The starting design is an antibody Fv that sits against a helical stretch of a KTSC domain-containing protein from uncultured Acetatifactor sp., with both of its chains reaching onto the neighboring loops.

Target: MQESESTQEKEDGTIRHISFYSGIIQTMGYDPQYALLEIRLVGDGKVRQYSDVPEETWYHLRESYHPDTYYRRHICGCYKEYVVLEGSA

Starting design: VH: EVKLDETGGGLVQPGRPMKLSCVASGFSFIFAYFNWVRQSPEKGLEWVAQIENQGDNGETYYSDSVKGRFTISRDDSKSSVYLQMNNLRVEDMGIYYCTGDLDNEEYWGQGTSVTVSS VL: DVVMTQTPLSLPVSLGDQASISCRSSQSLLDSEGVTDLRWYLQKPGQSPKVLIYKVSNRESGVPDRFSGSGSGTDFTLKISRVEAEDLGVYFCSQELDHKITFGGGTKLEIK

Predicted starting complex, target first:
Amino acid sequence: MQESESTQEKEDGTIRHISFYSGIIQTMGYDPQYALLEIRLVGDGKVRQYSDVPEETWYHLRESYHPDTYYRRHICGCYKEYVVLEGSA
Amino acid sequence: EVKLDETGGGLVQPGRPMKLSCVASGFSFIFAYFNWVRQSPEKGLEWVAQIENQGDNGETYYSDSVKGRFTISRDDSKSSVYLQMNNLRVEDMGIYYCTGDLDNEEYWGQGTSVTVSS
Amino acid sequence: DVVMTQTPLSLPVSLGDQASISCRSSQSLLDSEGVTDLRWYLQKPGQSPKVLIYKVSNRESGVPDRFSGSGSGTDFTLKISRVEAEDLGVYFCSQELDHKITFGGGTKLEIK
Repeated sequence: MQESESTQEKEDGTIRHISFYSGIIQTMGYDPQYALLEIRLVGDGKVRQYSDVPEETWYHLRESYHPDTYYRRHICGCYKEYVVLEGSA
Repeated sequence: EVKLDETGGGLVQPGRPMKLSCVASGFSFIFAYFNWVRQSPEKGLEWVAQIENQGDNGETYYSDSVKGRFTISRDDSKSSVYLQMNNLRVEDMGIYYCTGDLDNEEYWGQGTSVTVSS
Repeated sequence: DVVMTQTPLSLPVSLGDQASISCRSSQSLLDSEGVTDLRWYLQKPGQSPKVLIYKVSNRESGVPDRFSGSGSGTDFTLKISRVEAEDLGVYFCSQELDHKITFGGGTKLEIK
């Protein structure tokens, strides 16, 4: 099983996440090639993927002094959302 | 099951204070933001105050009709939201609802009645 | 303050009819990020309001797909494709712009 031992960054299209200190966001990542935003939530552990997110929106989220408010107002319900299965249990 | 339970309403004379409480359960209180909204036959639904989650510094906002008289607050350790109402006026009477929002899921309590009369 | 005006004030229907409720704002509800926080609620007698639609067109969890919201700028519409008995009550719209919320005056959906 190749992935069980790898320490390398994934090359299979997964989005690299950064740790992010906010009330509801645990980690997040952005793929500018496909305009995909991924958010892992603290509260329920869900990973959500948003399509057609402009790269400027990604920077605004990262730089927001009120990231939970920004996510709630400008991400949720503003882009097509896909819920991704949680990683390992 | 999500529940918001408002208490503290009742009869109060004009010019007197009253404090409302809202106890929440069934969702992640610390991540939610909250509003107080009141309803009367004359004015319908009227927003009163909002408080953000602590991750956004618990910032507060007020309608112009209550600014300077009312204070919204929260105590995350008790999963509670409060509305301190000072110098109550007849136009403040109505049913007061506590609302909570998490991930665009908006919850409403059943309301507590505030009557302002001499 | 942003004024929200609903029409009609009363909408008599037969069960199974399509219903349409209008909400207009006194100014554009588009915020600086291009987002519109326009919501629709149903309040049944003796109950608190329940959210149906958020951000113009998104249904809340558990809301039937016969409810749909649309609109932009200052003009917004809630449609019910086939009215059922549990849909009767008073419908409200609301907006939030710069943390300030205002509500429409309500539309009573009732049986003819």

Numbering runs sequentially along each chain, with no antibody scheme. Binder residues carry a VH or VL label, and unlabeled ones belong to the target. At the center, VH E52 forms a salt bridge with R72 and VL E96 with R73. VH F31 rests on G23, I24 and V42, VH D103 pairs with R48, and the VL loops cover Y70, H74 and C76 through C78. All structures and outcomes here are computed predictions, untested by experiment.

Each candidate is built on, and compared with, the best design so far, called the parent sequence.

VH D101N + VL N58G leaves the binder's predicted hold on the target about as it was. VH D101 only grazes R72, so it has little to lose. VL N58 gives up a hydrogen bond to the G77 backbone, while VH E52 gains a salt bridge with R73, which may compensate. The parent sequence stays.

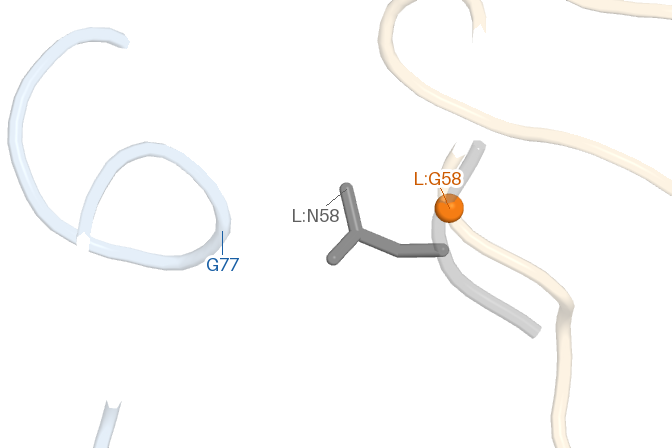
VL N58G beside G77, with the old side chain in gray, the new in orange and the target in blue. Dashes in these pictures mark polar contacts in a single prediction; the description keeps to bonds found in a majority of the models.

It would seem that VH Y33L leaves predicted affinity roughly where it was. The CDR-H1 tyrosine lies against R72 and hydrogen bonds to it, whereas leucine only brushes T69 and R72. That bond appears dispensable, but the swap is not kept.

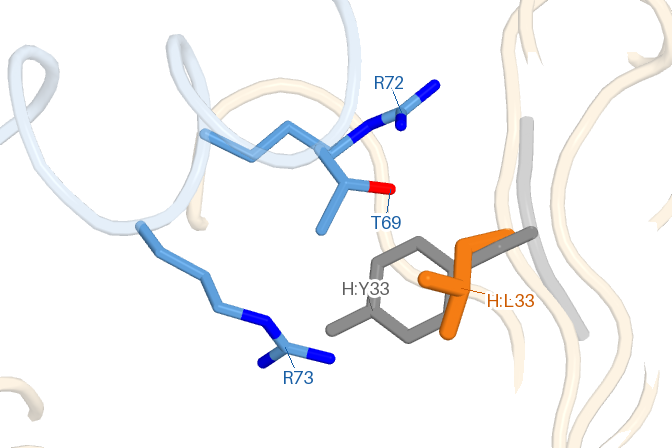
VH Y33L with T69, R72 and R73.

Modeling suggests that with VH D56E + VH D103L the binder gains affinity. In CDR-H2, the longer glutamate still bonds to T69 and adds a hydrogen bond to H66. In CDR-H3, leucine trades the R48 salt bridge for contact with I24, Y71 and R72. Covering that largely nonpolar patch may be worth more than the charge pair, though neither swap is tested alone. Both enter the parent sequence.

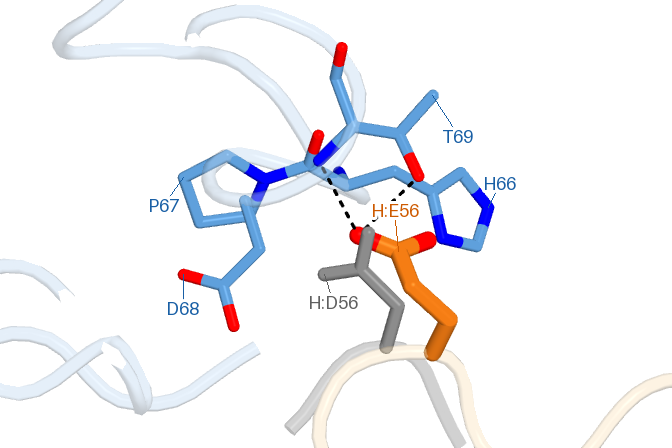
VH D56E with H66, P67, D68 and T69.

VH E52Q + VH E56D leaves the modeled grip essentially unchanged. Glutamine replaces the R72 salt bridge with a hydrogen bond to T69, and the restored aspartate touches H66 without bonding to it. This hints that the previous gain owes more to VH L103, although the glutamine clouds the comparison. Neither swap is retained.

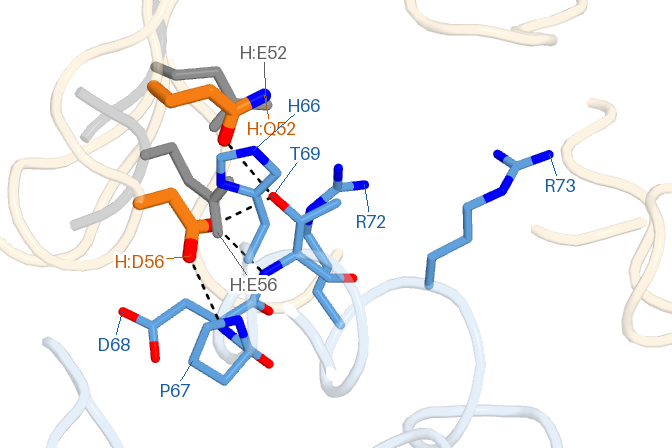
VH E52Q + VH E56D among H66, D68, T69, R72 and R73.

VH Y33D + VL Y54H appears to leave predicted affinity far lower. In the parent sequence, VH Y33 leans on R72 and the framework residue VL Y54 skims G77. The candidate cannot be placed reliably on the target, so there are no new contacts to explain the drop or assign it to either swap.

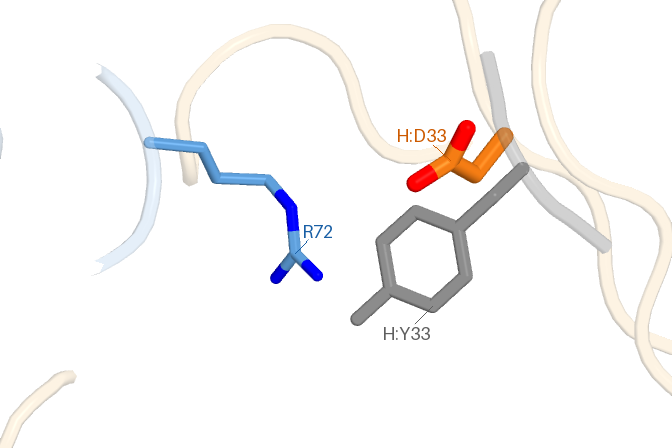
VH Y33D with R72.

With VH N53S + VH L103D, modeling suggests a large loss of affinity, again without a dependable pose. VH N53 hardly meets D68, but VH L103 covers I24, Y71 and R72, where a charge could be costly to bury. Still, the starting design docks with that same aspartate, so it may not be the whole explanation.

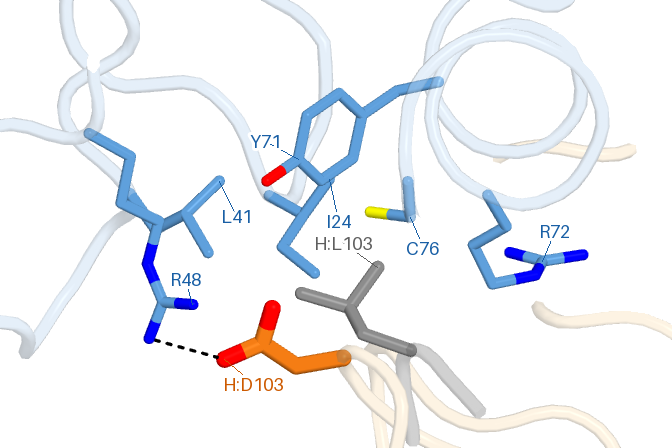
VH L103D among I24, L41, R48, Y71, R72 and C76.

VH F31Q makes the predicted hold tighter. Phenylalanine simply lies over G23, I24 and V42, while glutamine stays against I24 and hydrogen bonds to the G23 backbone. An exposed loop backbone offers polar partners that a phenyl ring cannot satisfy, which plausibly favors the amide. This candidate becomes the parent sequence.

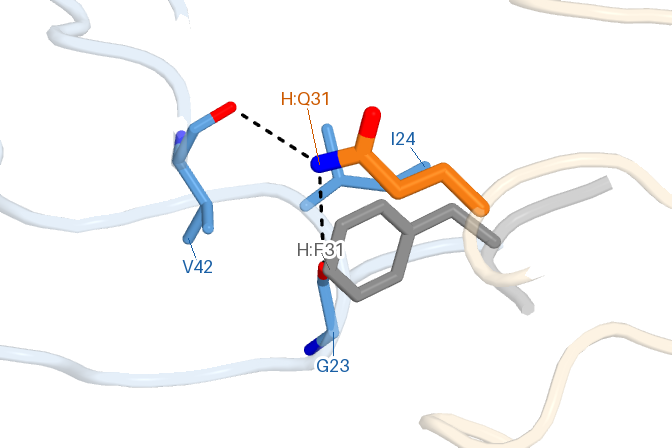
VH F31Q with G23, I24 and V42.

It would seem that VH G55K + VH E56T lowers computed affinity. Lysine reaches S22 and G23, where glycine made little contact. Threonine still touches H66 but lacks the glutamate's hydrogen bonds to that histidine and to the backbone of D68 and T69. Losing this anchor at the start of the helix may outweigh anything the lysine adds.

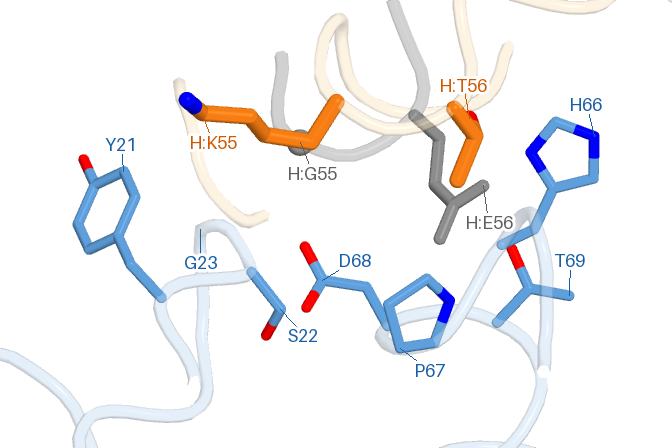
VH G55K + VH E56T near S22, G23, H66, D68 and T69.

Modeling indicates that the binder loses affinity upon VH Y33N + VH L103Y. Asparagine scarcely reaches R72, and the new tyrosine meets L41 as well as I24 and Y71. The salt bridge from VH E52 to R72 also disappears, so the pair may disturb the fit around that arginine despite new backbone hydrogen bonds to it.

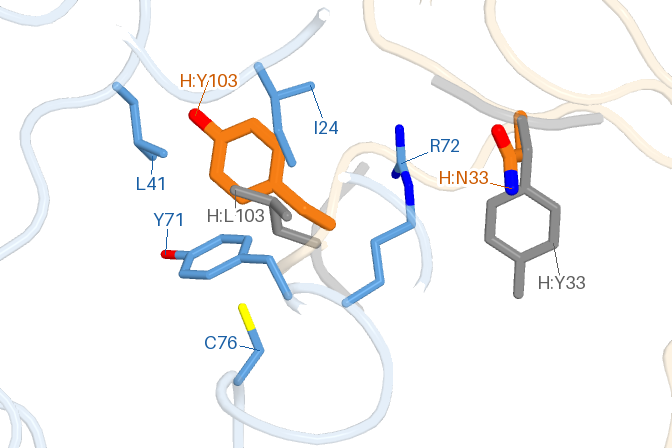
VH Y33N + VH L103Y with I24, L41, Y71, R72 and C76.

VL E33K loosens the predicted hold. The CDR-L1 glutamate hydrogen bonds to H60 and Y70 and nestles against Y70 and H74, whereas lysine keeps only the H74 contact. Lysine cannot accept hydrogen bonds as a carboxylate does, and its positive charge may suit this site less well.

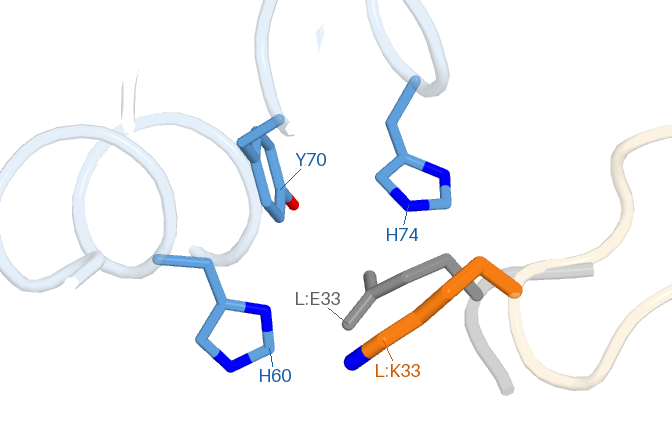
VL E33K with H60, Y70 and H74.

VH L103I seems to leave modeled affinity lower. Isoleucine contacts L41 and C76 in place of I24 and Y71, and VH Q31 loses its bond to the G23 backbone. The two side chains are equal in size and similarly greasy, so the likely issue is shape: isoleucine branches closer to the backbone.

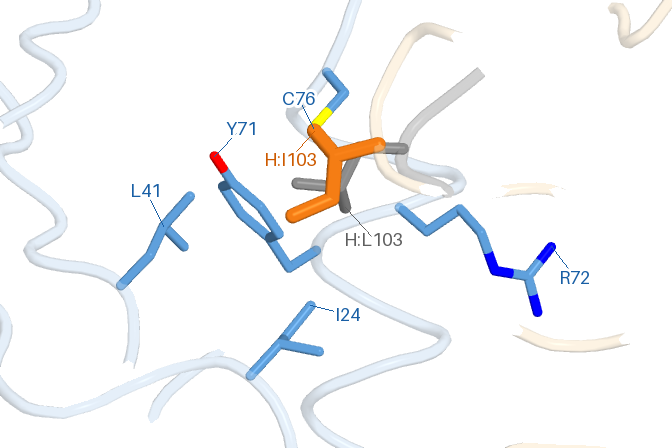
VH L103I among I24, L41, Y71, R72 and C76.

Modeling suggests that VL L30E + VL H99N brings a gain in affinity. Neither residue at VL position 30 makes lasting contact with the target, and the CDR-L3 asparagine hydrogen bonds to R73 just as histidine did. The contacts do not explain the improvement. Both swaps join the parent sequence.

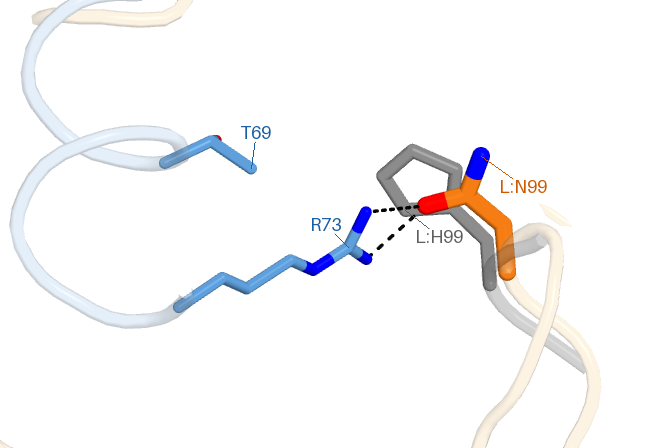
VL H99N with T69 and R73.

VL V35L + VL N58Q leaves the computed hold much looser. Valine sits against H74 and C78, while the larger leucine shifts to R73 and H74. Glutamine loses the asparagine's hydrogen bond to the G77 backbone. Each swap adds just one carbon, suggesting a close fit along this loop, though the G77 bond was lost earlier without evident cost.

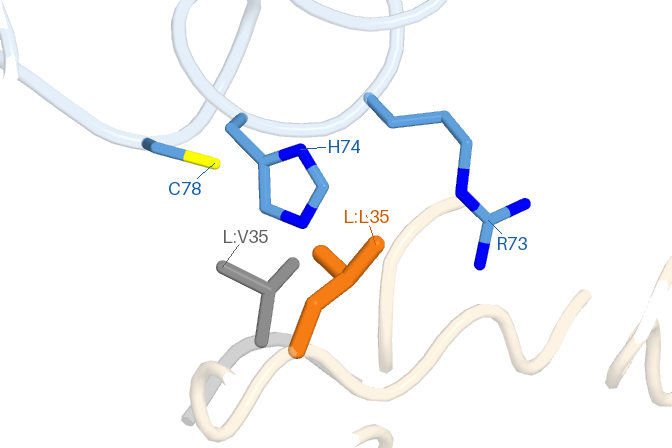
VL V35L with R73, H74 and C78.

It appears that VH Q31L + VH G55S reduces predicted affinity. Leucine touches G23 and I24 but cannot make the hydrogen bonds that glutamine now forms with the backbone of G23 and V42. Serine adds a bond to D68. The result fits a preference for an amide at VH position 31, although replacing the flexible glycine could also contribute.

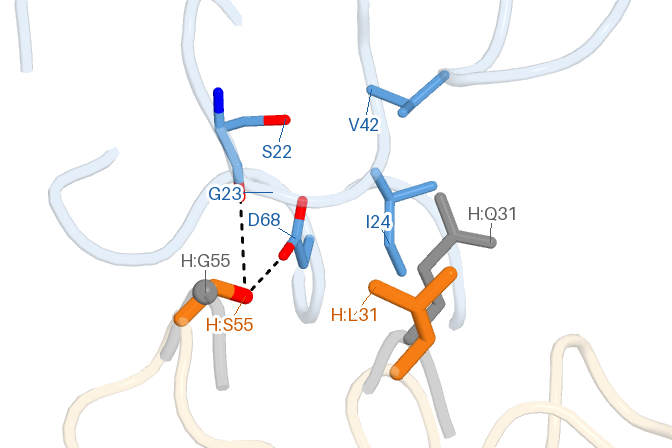
VH Q31L + VH G55S near G23, I24, V42 and D68.

When VH Y33L is made on the current parent sequence, modeling suggests that the binder gains affinity. Leucine lies against R72, as the tyrosine did. Nearby, VH L103 extends its contact to R72 and C76, and VH N104 bonds to the R72 backbone. The same swap was neutral at the start, perhaps because the tyrosine then had a hydrogen bond to lose and VH L103 was not there to benefit. This time it is carried forward.

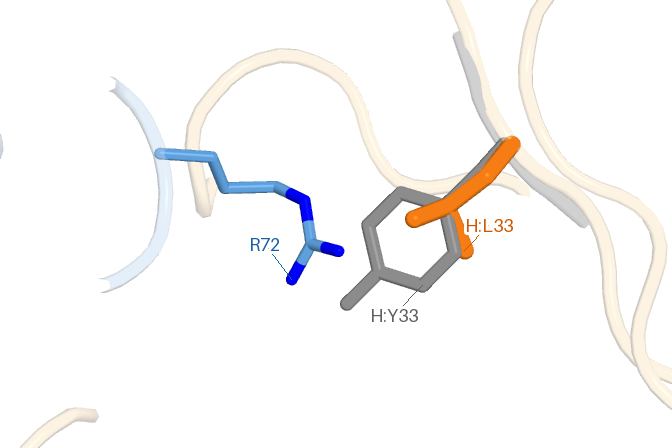
VH Y33L with R72.

VH L103F weakens the predicted grip. The ring keeps I24, Y71 and C76 and adds L41, but lets go of R72. VH N104 switches from the backbone of R72 to that of C76, and VH Q31 loses its bond to G23. The extra bulk seems to unsettle its neighbors.

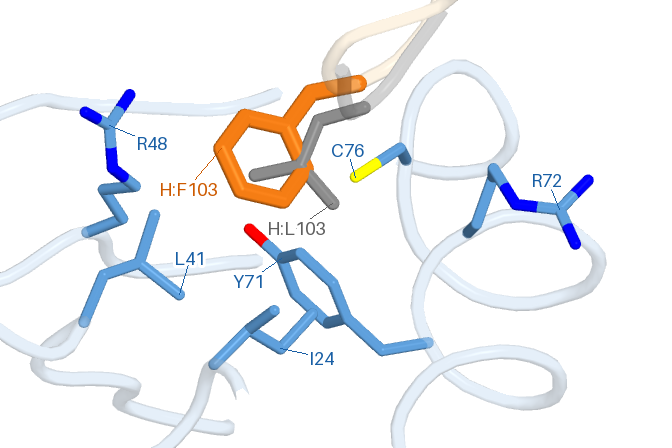
VH L103F among I24, L41, R48, Y71, R72 and C76.

It would seem that VH G55D + VL E33R leaves expected affinity lower. Aspartate bonds to the G23 backbone but brings a negative charge close to D68, and VH E52 loses its bond to T69. Arginine hydrogen bonds to T57, H60 and Y70, yet no longer lies against Y70 as glutamate did. Either charge change could be responsible, and the parent sequence stands.

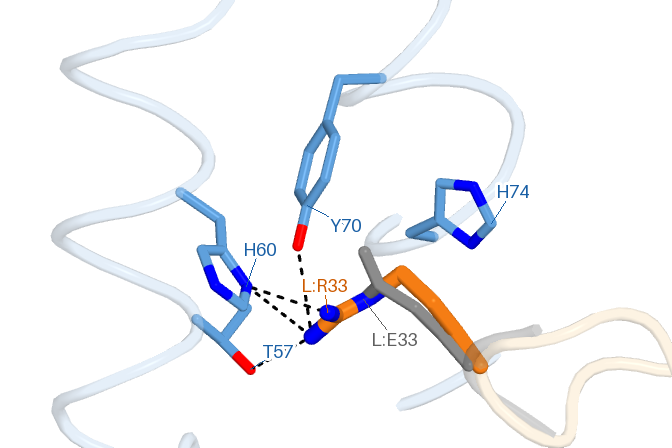
VL E33R with T57, H60, Y70 and H74.

The best design overall carries VH F31Q + VH Y33L + VH D56E + VH D103L + VL L30E + VL H99N. It is predicted to bind far better than the starting design, with a confidently modeled interface.

Final design: VH: EVKLDETGGGLVQPGRPMKLSCVASGFSFIQALFNWVRQSPEKGLEWVAQIENQGENGETYYSDSVKGRFTISRDDSKSSVYLQMNNLRVEDMGIYYCTGDLLNEEYWGQGTSVTVSS VL: DVVMTQTPLSLPVSLGDQASISCRSSQSLEDSEGVTDLRWYLQKPGQSPKVLIYKVSNRESGVPDRFSGSGSGTDFTLKISRVEAEDLGVYFCSQELDNKITFGGGTKLEIK

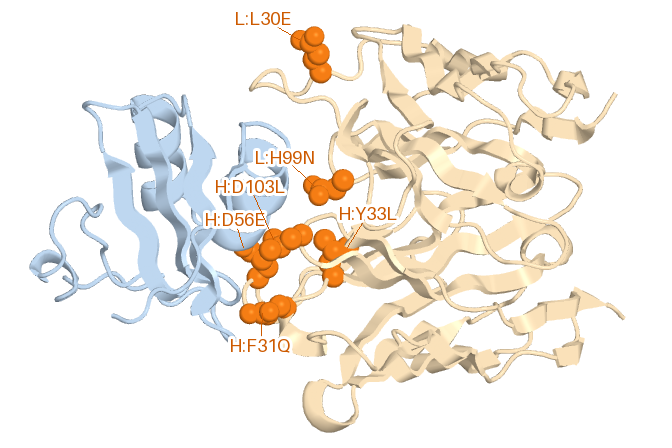
The final complex, with the target in pale blue, the binder in pale orange and side chains that differ from the start as orange spheres.

The predictions favor a binder that combines a closely fitted nonpolar contact with hydrogen bonds to the target's backbone. At VH position 103 they prefer leucine, against I24, Y71, R72 and C76, over either isoleucine or phenylalanine. With that in place, leucine also suits VH position 33 beside R72, and glutamine at VH position 31 serves the backbone of G23 and V42.

Around that center, the favored design uses acidic side chains: VH E52 for R72, VL E96 for R73, VL E33 for Y70 and H74, and VH E56 for H66 and the nearby backbone. Glutamine at VH position 52 with aspartate at VH position 56 does about as well. VL D31 and VL K55, never varied, bond to H74 and the surrounding backbone respectively.

The predictions argue against a positive charge at VL position 33. With less certainty, because the swaps came in pairs, they also discourage small polar residues at VH position 33, a return to aspartate at VH position 103, replacing VH G55, and lengthening VL V35 and VL N58 together.